Design review of a minibinder against metallo-beta-lactamase domain-containing protein 1

The starting design was an 83-residue helical minibinder, modelled against metallo-beta-lactamase domain-containing protein 1 from Neoptera, possibly a single domain of that protein. The structures here were computed, and every change in binding is a prediction rather than a measurement.

Target sequence: MDMQDVKVLFDGYSKLEGGDYYANCSCVLIKGPHNVIVDTMTPWDGDKLLNALKEENISCSDINYVVSTHGHSDHTGCNYLFKNAIHIVGFSISHKDKYHTDPDFRNGEHYKINDKIKVIPTPGHTLQDVSVIVETDKGVLAVTGDLFEKFDDLDNEYIWLSAGSDSESLQRENRMKILKMADFIVPGHGTMFEVPKKYK

Starting design: QRLSDAEIAERLEALLRRVYSEAGRDYSSLETILRHAAGLPLAEQVAQFLVVVANAQQRQPNPSEEMQRELRELREAWREARQ

Backbone model:
């Protein structure tokens, strides 16, 4: 699925195998008046992330915003590469060592990056998860992190429940909110998918 | 003697129930997890429970040292049976 200003640099994945959990997150680049990267994978992924950005003619210093959908290590691992960016890590907003007190995601406020891109609170997987909402040429895209693990979790709740949830009721609530507003979702650990019409 | 997969699964289920009860978490979500696991072959059920309990336990604000030790012991018992 192609969107002109949005590139899923890496598809997320996860599997339970041999009593162990293996995972890496989706990593999304949004290009435009503001360059935004959403989730930066693990600390072991620095070289492949740098190579992917180079193929998009984007340097780390060109990134205006880093958004980590939540503070888990497989979503924040390469944040350190983006020294010029404002960092939105869950509900925490900072630039270098300065922390911003507004907008307040705890009160349901949104962070507006520009007319096409905003960050909204969608807690559940953690109590401080955010999603990035992008108006694209193909419709509304939500980059949600682990609010949605993968497409199959729409019909099989075990998938996102087994991955862990800080609040199952909040996660269900915010999943429904996203399903109603978005045309496409990039989940935390699967490929981008189109939202089935039955959720609209 | 070594614990059977059935004994390990029973203890993991009991541990998961304790995690949900002590954290005051959503019981209908627990039932969904248990129903899914009951449909799996026993060896896969144990493998899934090891991850599910770990993930649920990590979400507790004040995790019990006893429950953490029990999960570790059950994981080791299961891995020894495979190795």
């Amino acid at each position: 699925m192609d969107m002109q200003d949005v590139k899923v640099l890496f598809d997320g994945y996860s599997k339970l195998e041999g009593g162990d959990y293996y995972a890496n997150c989706s990593c999304v680049l949004i290009k435009g008046p503001h360059n935004v990267i959403v989730d930066t994978m693990t600390p072991w992924d620095g070289d492949k992330l740098l190579n992917a950005l180079k193929e998009e003619n984007i340097s780390c210093s060109d990134i205006n915003y880093v958004v980590s959908t939540h503070g888990h290590s497989d979503h924040t691992g390469c944040n350190y590469l983006f020294k010029n960016a404002i960092h939105i890590v869950g509900f925490s907003i900072s630039h270098k060592d300065k922390y911003h007190t507004d907008p307040d995601f705890r009160n349901g406020e949104h962070y507006k990056i520009n007319d096409k891109i905003k960050v909204i609170p969608t807690p559940g997987h953690t109590l401080q998860d955010v999603s990035v909402i992008v108006e694209t040429d193909k419709g509304v895209l939500a980059v949600t992190g682990d609010l949605f693990e993968k497409f199959d979790d729409l019909d099989n709740e075990y998938i996102w429940l087994s991955a862990g949830s800080d609040s199952e009721s909040l996660q269900r609530e915010n999943r429904m909110k996203i399903l109603k507003m978005a045309d496409f979702i990039v989940p935390g650990h699967g490929t981008m998918f189109e939202v089935p019409k039955k959720y609209k | 003697q070594r614990l059977s997969d059935a004994e390990i699964a029973e203890r993991l289920e009991a541990l998961l129930r304790r995690v949900y009860s002590e954290a005051g978490r959503d019981y209908s979500s627990l039932e969904t997890i248990l129903r899914h696991a009951a449909g799996l072959p026993l060896a896969e059920q144990v493998a899934q429970f090891l991850v599910v309990v770990a993930n649920a336990q990590q979400r507790q604000p004040n995790p019990s040292e006893e429950m953490q030790r029990e999960l570790r012991e059950l994981r080791e018992a299961w891995r020894e049976a495979r190795q």

The binder's second and third helices lay against a helical patch of the target formed by Y158, L161, S162 and A163. Beside it, binder Y20, R25, D26 and S29 met the target's charged E168 and R172, while binder R59 reached the target loops carrying H125 and D166. At another edge, the binder's third and fourth helices touched target L16 and residues G18 to Y21. The position given for a change is always on the binder.

The first design changed S to N at position 29, in the second helix. I'd call it a predicted winner for binding, and it became the running best. Serine had rested against target L161 and E168 and hydrogen bonded to R172. Asparagine kept all this and added a hydrogen bond to E168. Its amide can donate and accept at once, which probably suited these oppositely charged neighbours, although binder D26 lost its salt bridge to target R172.

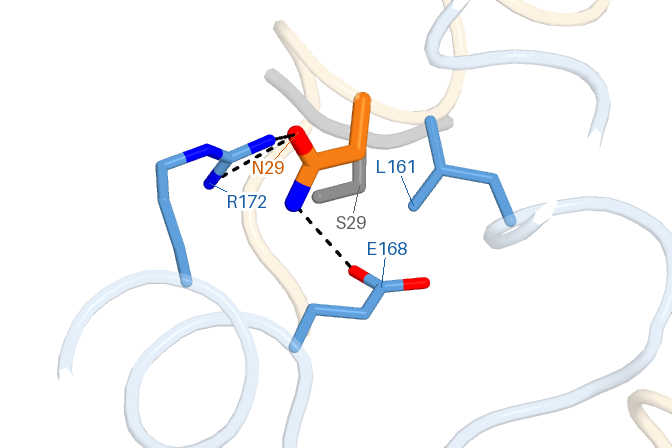
S to N at position 29, with the old side chain in gray, the new one in orange, and target L161, E168 and R172 in blue. Here and below, any dashes link polar atoms that lie close in one sampled model; the text goes by what most predictions agree on, which may be fewer bonds.

The next design changed I to A at position 33, A to F at 47, V to Y at 52 and N to A at 55. Its predicted affinity fell sharply, and it could not be placed reliably on the target. The alanines gave up side chains that had touched target Y158, L161 and A163 and bonded to the S162 backbone, while the aromatics added bulk near target G19 and S162. Lost contact and crowding were both plausible causes.

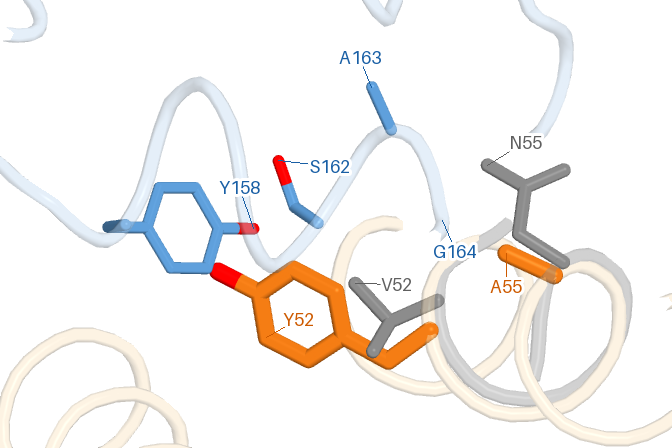
V to Y at position 52 and N to A at 55, laid onto the earlier pose near target Y158, S162 and A163.

With Y to F at position 20, R to Y at 25, Q to R at 48 and R to K at 59, the predicted verdict was severe impairment. No dependable bound structure emerged. The original residues had all made polar contacts: positions 20 and 25 with target E168, 48 with Y158, and 59 with H125 and D166. Losing both a hydroxyl and a positive charge beside target E168 may have been costly, but no one change could be blamed.

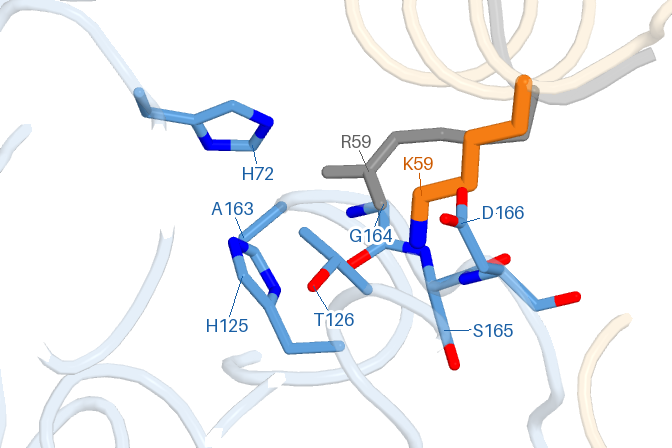
R to K at position 59, laid onto the earlier pose near target H125 and D166.

Another design combined Y to H at position 20, H to V at 36, V to R at 51 and V to Y at 52. I'd call it a heavy loser for predicted binding, and its placement was uncertain. The two valines had fitted against target L16, G19 to Y21, Y158 and S162, where larger residues may have lacked room. The partners of target E168 and Y158 at positions 20 and 36 had also been shortened.

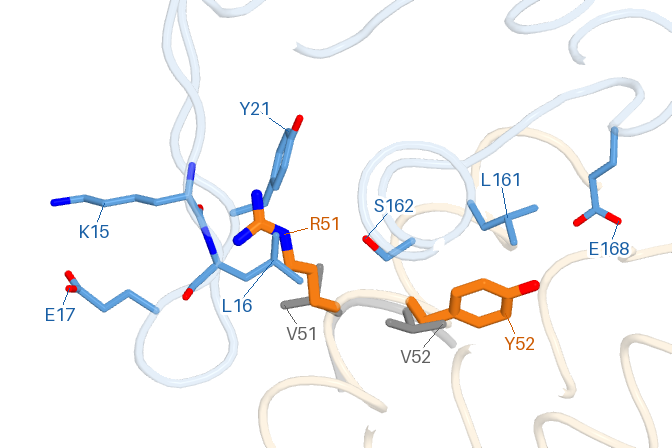
V to R at position 51 and V to Y at 52, laid onto the earlier pose near target L16, Y21 and S162.

R to K at position 59, in the third helix, was then tried alone. Predicted affinity decreased. Lysine preserved the salt bridge to target D166, the hydrogen bond to the H125 backbone and the contact with G164 and S165, so the contacts did not explain the loss. Arginine's broad, flat group may hold several partners more securely than a single amine.

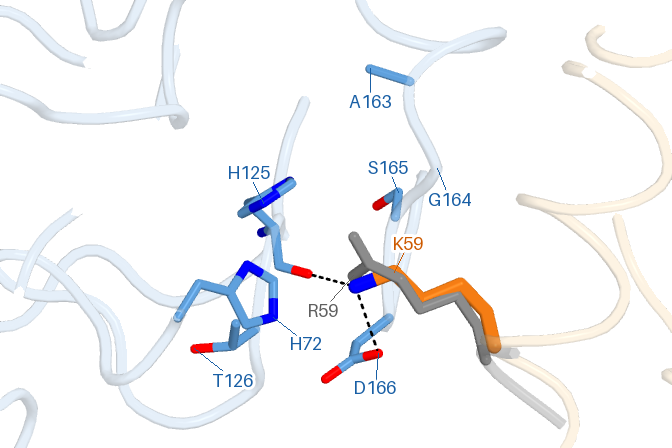
R to K at position 59, with target H125, G164, S165 and D166.

When V to R at position 51 was paired with R to Y at 59, the computed result was major impairment, with no trustworthy pose. Tyrosine could not reproduce the salt bridge to target D166, and arginine put a long, charged chain where valine had nestled against target L16 and Y21. Either could have been responsible.

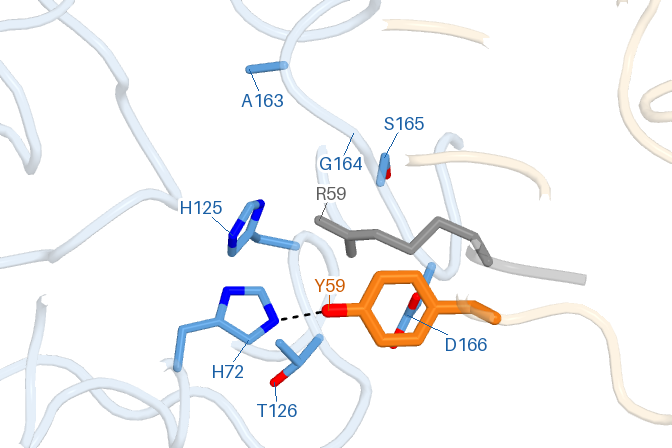
R to Y at position 59, with target H125 and D166.

Next came T to I at position 32 and V to T at 52. I'd call the pair a winner for predicted binding, and both were carried into the running best. In the second helix, threonine had touched only target L161, whereas isoleucine also reached E157 and Y158. In the third, the new threonine stayed against target S162 but let go of Y158, and binder I33 and Q48 also lost interactions with that ring. Wider hydrophobic coverage from position 32 may have outweighed this, though neither change was tested alone.

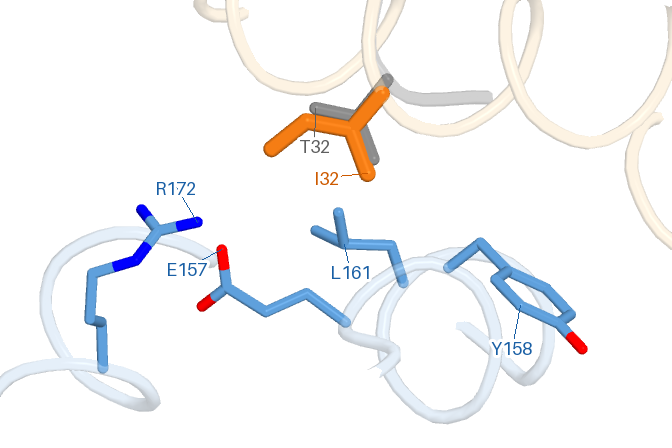
T to I at position 32, with target E157, Y158 and L161.

The following design changed I to V at position 8 and H to Y at 36. Its computed affinity dropped. Position 8, in the first helix, had no lasting contact with the target in either form. Tyrosine at 36 lay against target Y158 as histidine had, and binder Q48 regained its hydrogen bond to Y158, so the contacts offered no clear reason.

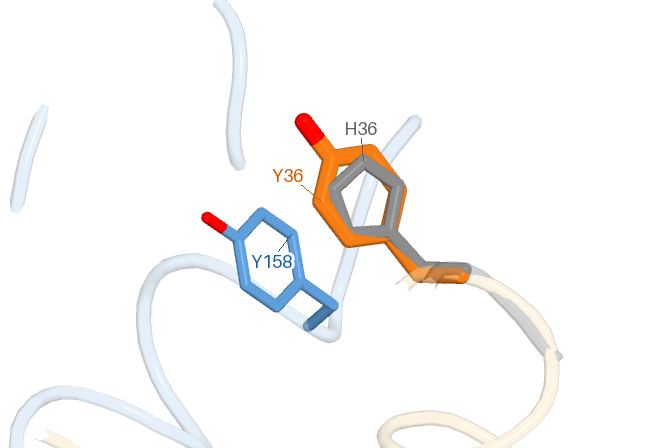
H to Y at position 36, with target Y158.

With T to S at position 52 and R to K at 59, the prediction was strong impairment. Serine, lacking threonine's methyl group, only grazed target S162. Lysine kept its salt bridge to target D166 but lost H125, G164 and S165. The lysine change had cost less by itself in an earlier background, so loosening both positions may have compounded the damage.

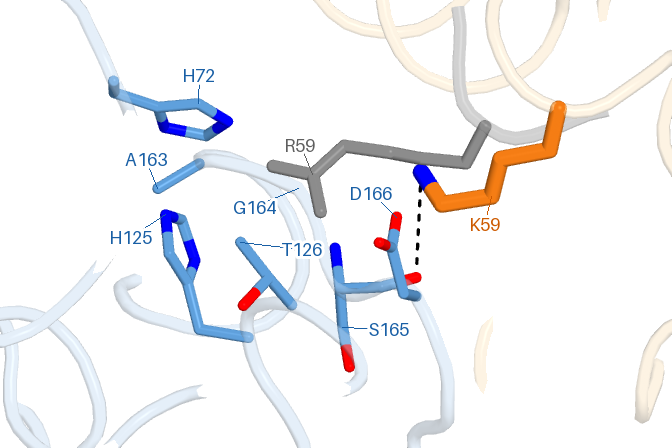
R to K at position 59, with target H125, G164, S165 and D166.

A further design changed N to L at position 29, I to T at 33, A to V at 47 and N to Q at 55. I'd call it a loser by a wide predicted margin, and its binding mode was unresolved. Leucine could not make asparagine's hydrogen bonds to target E168 and R172, and threonine offered L161 less hydrophobic surface. The larger residues at 47 and 55 may also have fitted poorly against target L16 and the S162 and A163 backbone.

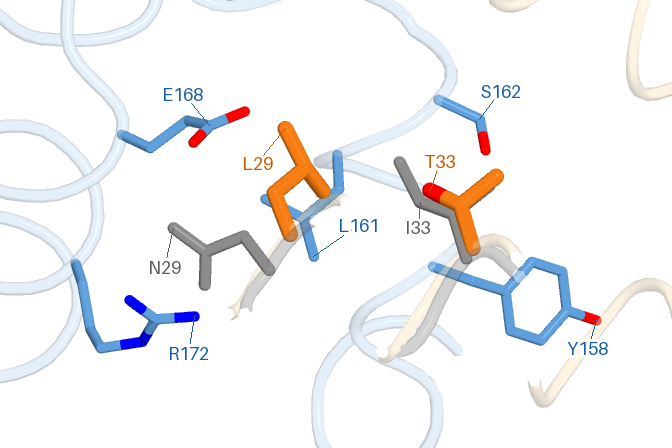
N to L at position 29 and I to T at 33, laid onto the earlier pose near target L161, E168 and R172.

The variant with Y to F at position 20 and N to R at 55 had much lower predicted affinity. Without the hydroxyl, position 20 lost its hydrogen bond to target E168 and hardly reached it. Arginine touched target Y21 and A163 but dropped asparagine's backbone bonds to S162 and A163. Binder R25 and N29 each lost a hydrogen bond too, suggesting that these polar contacts supported one another.

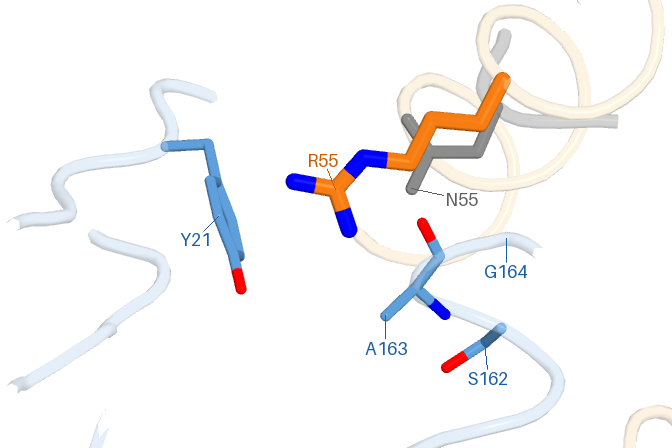
N to R at position 55, with target Y21, S162 and A163.

Introducing Y to M at position 20, D to E at 26, I to M at 32 and A to L at 47 brought severe predicted impairment and no credible pose. Position 20 again lost the hydroxyl that bonded to target E168, a residue that position 26 had only brushed. Flexible methionine replaced the branched chain against target L161, and leucine added bulk beside L16. Their effects could not be separated.

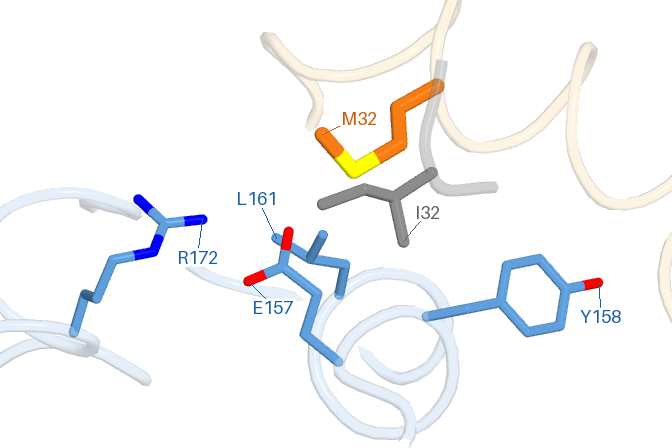
I to M at position 32, with target E157, Y158 and L161.

H to Y at position 36 was then tried by itself. I'd call it a predicted loser for binding. Tyrosine kept the contact with target Y158 and added N156, while binder Q48 gained interactions with Y158. The contacts again left the loss unexplained, but the earlier decline evidently had not required the change at position 8.

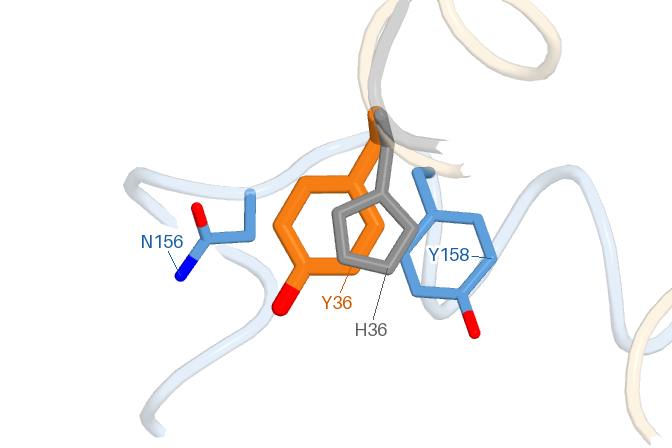
H to Y at position 36, with target N156 and Y158.

The next variant carried N to L at position 29, I to V at 32, Q to M at 48 and R to Y at 59. Its expected affinity fell steeply, and its position on the target was unsettled. Q48 had contributed little contact, and valine trimmed the chain against target L161. Forfeiting the polar links from 29 to target E168 and R172 and from 59 to D166 seemed the likelier problem.

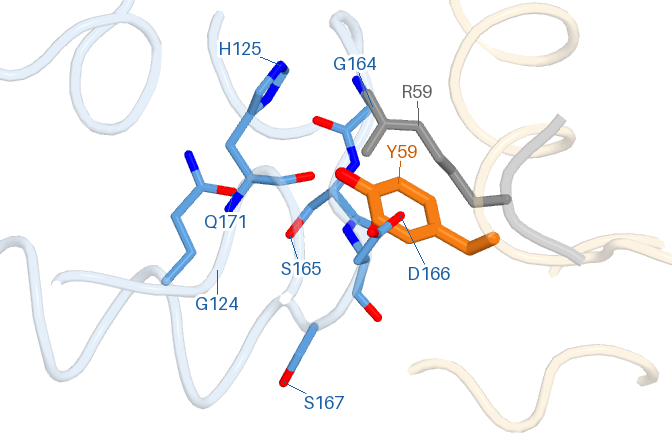
R to Y at position 59, laid onto the earlier pose near target H125 and D166.

With Y to K at position 20 and I to T at 33, the computed verdict was again major impairment, with no reliable placement. Lysine might in principle have paired with target E168, but it replaced a ring that both rested on and bonded to that residue. Threonine also reduced the hydrophobic surface facing target L161.

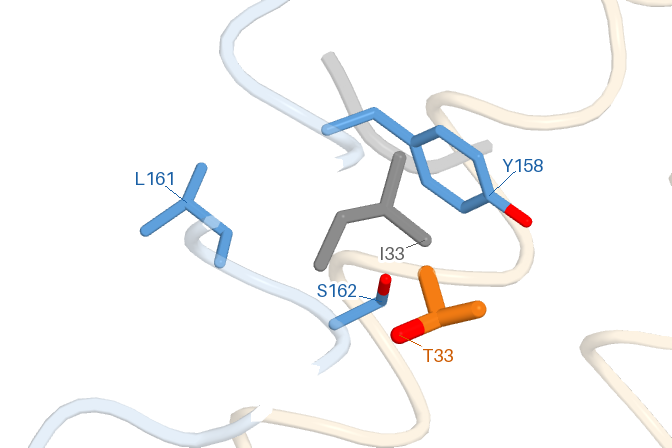
I to T at position 33, with target Y158, L161 and S162.

I to T at position 33 was then tested alone, and I'd call it a heavy loser for predicted binding. Isoleucine had sat against target L161, while threonine only skimmed L161 and Y158. This spot in the second helix appeared to need a substantial hydrophobic side chain. The change was enough for a large loss, leaving the effect of lysine at 20 unknown.

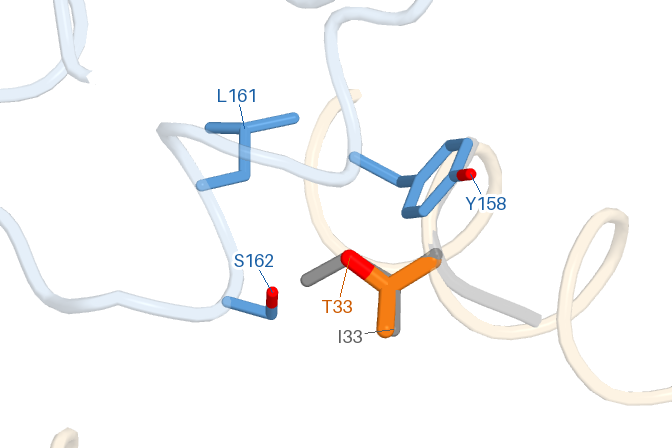
I to T at position 33, with target Y158, L161 and S162.

The variant with N to S at position 62 had lower predicted affinity. Neither residue at this loop position held a contact with the target, so any effect was probably indirect, perhaps through the shape of the loop after the helix carrying binder R59.

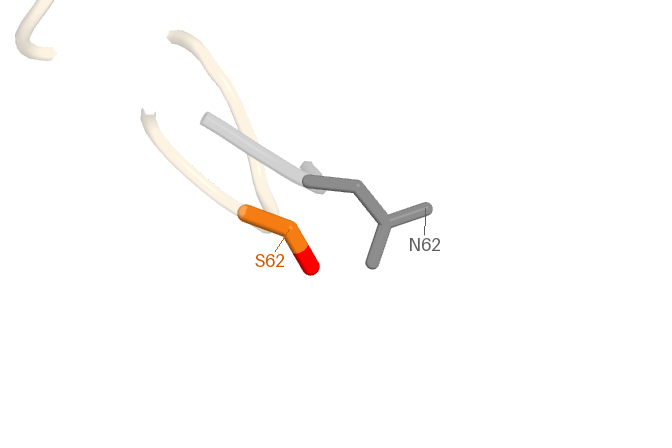
N to S at position 62, with no target residue close enough to be drawn.

Then came E to A at position 22, A to I at 37, Q to H at 48 and W to Y at 78. The predicted verdict was improvement, and all four were carried forward. Isoleucine reached target Y158, which alanine had not. Histidine lay against target L16 and Y158 and hydrogen bonded to the latter, where glutamine had made only glancing contacts. Tyrosine picked up target G19, while position 22 stayed clear. Binder I33 regained target Y158 as I32 lost it. Fuller enclosure of that ring was a plausible explanation, though no change was isolated.

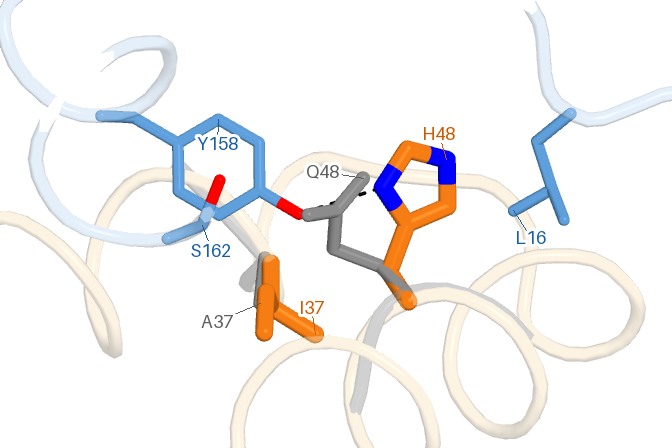
Q to H at position 48 and A to I at 37, with target L16, Y158 and S162.

That design was the best overall, with a confidently modelled interface and far better predicted binding than the start. It carried A22, N29, I32, I37, H48, T52 and Y78.

Final design: QRLSDAEIAERLEALLRRVYSAAGRDYSNLEIILRHIAGLPLAEQVAHFLVTVANAQQRQPNPSEEMQRELRELREAYREARQ

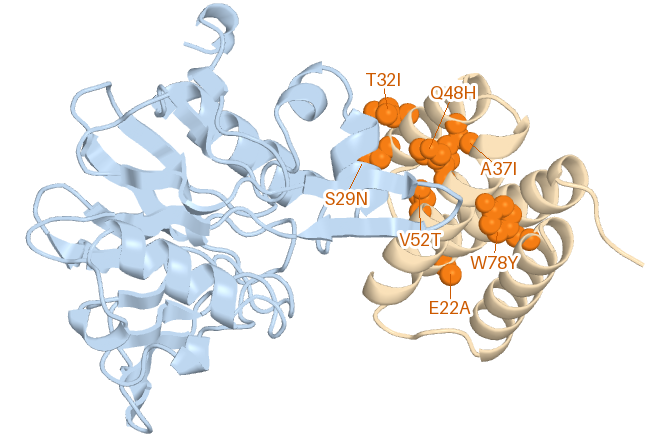
The final complex, with the target in pale blue, the binder in pale orange and the side chains that differ from the start as orange spheres.

The predictions favored a hydrophobic core on target Y158 and L161, covered by isoleucines at binder positions 32, 33 and 37, with histidines at 36 and 48 against Y158. Around it they favored specific polar partners: binder Y20, R25 and N29 for target E168, with N29 also holding R172; binder N55 for the target's S162 and A163 backbone; and binder R59 for target D166 and H125. The evidence from single changes was for asparagine over serine at 29, isoleucine over threonine at 33, histidine over tyrosine at 36, arginine over lysine at 59 and, away from the interface, asparagine over serine at 62. Replacing Y20 or N55, or adding bulk at 47, 51 or 52, always accompanied large predicted losses and seemed best avoided, although those changes were only tried in combination.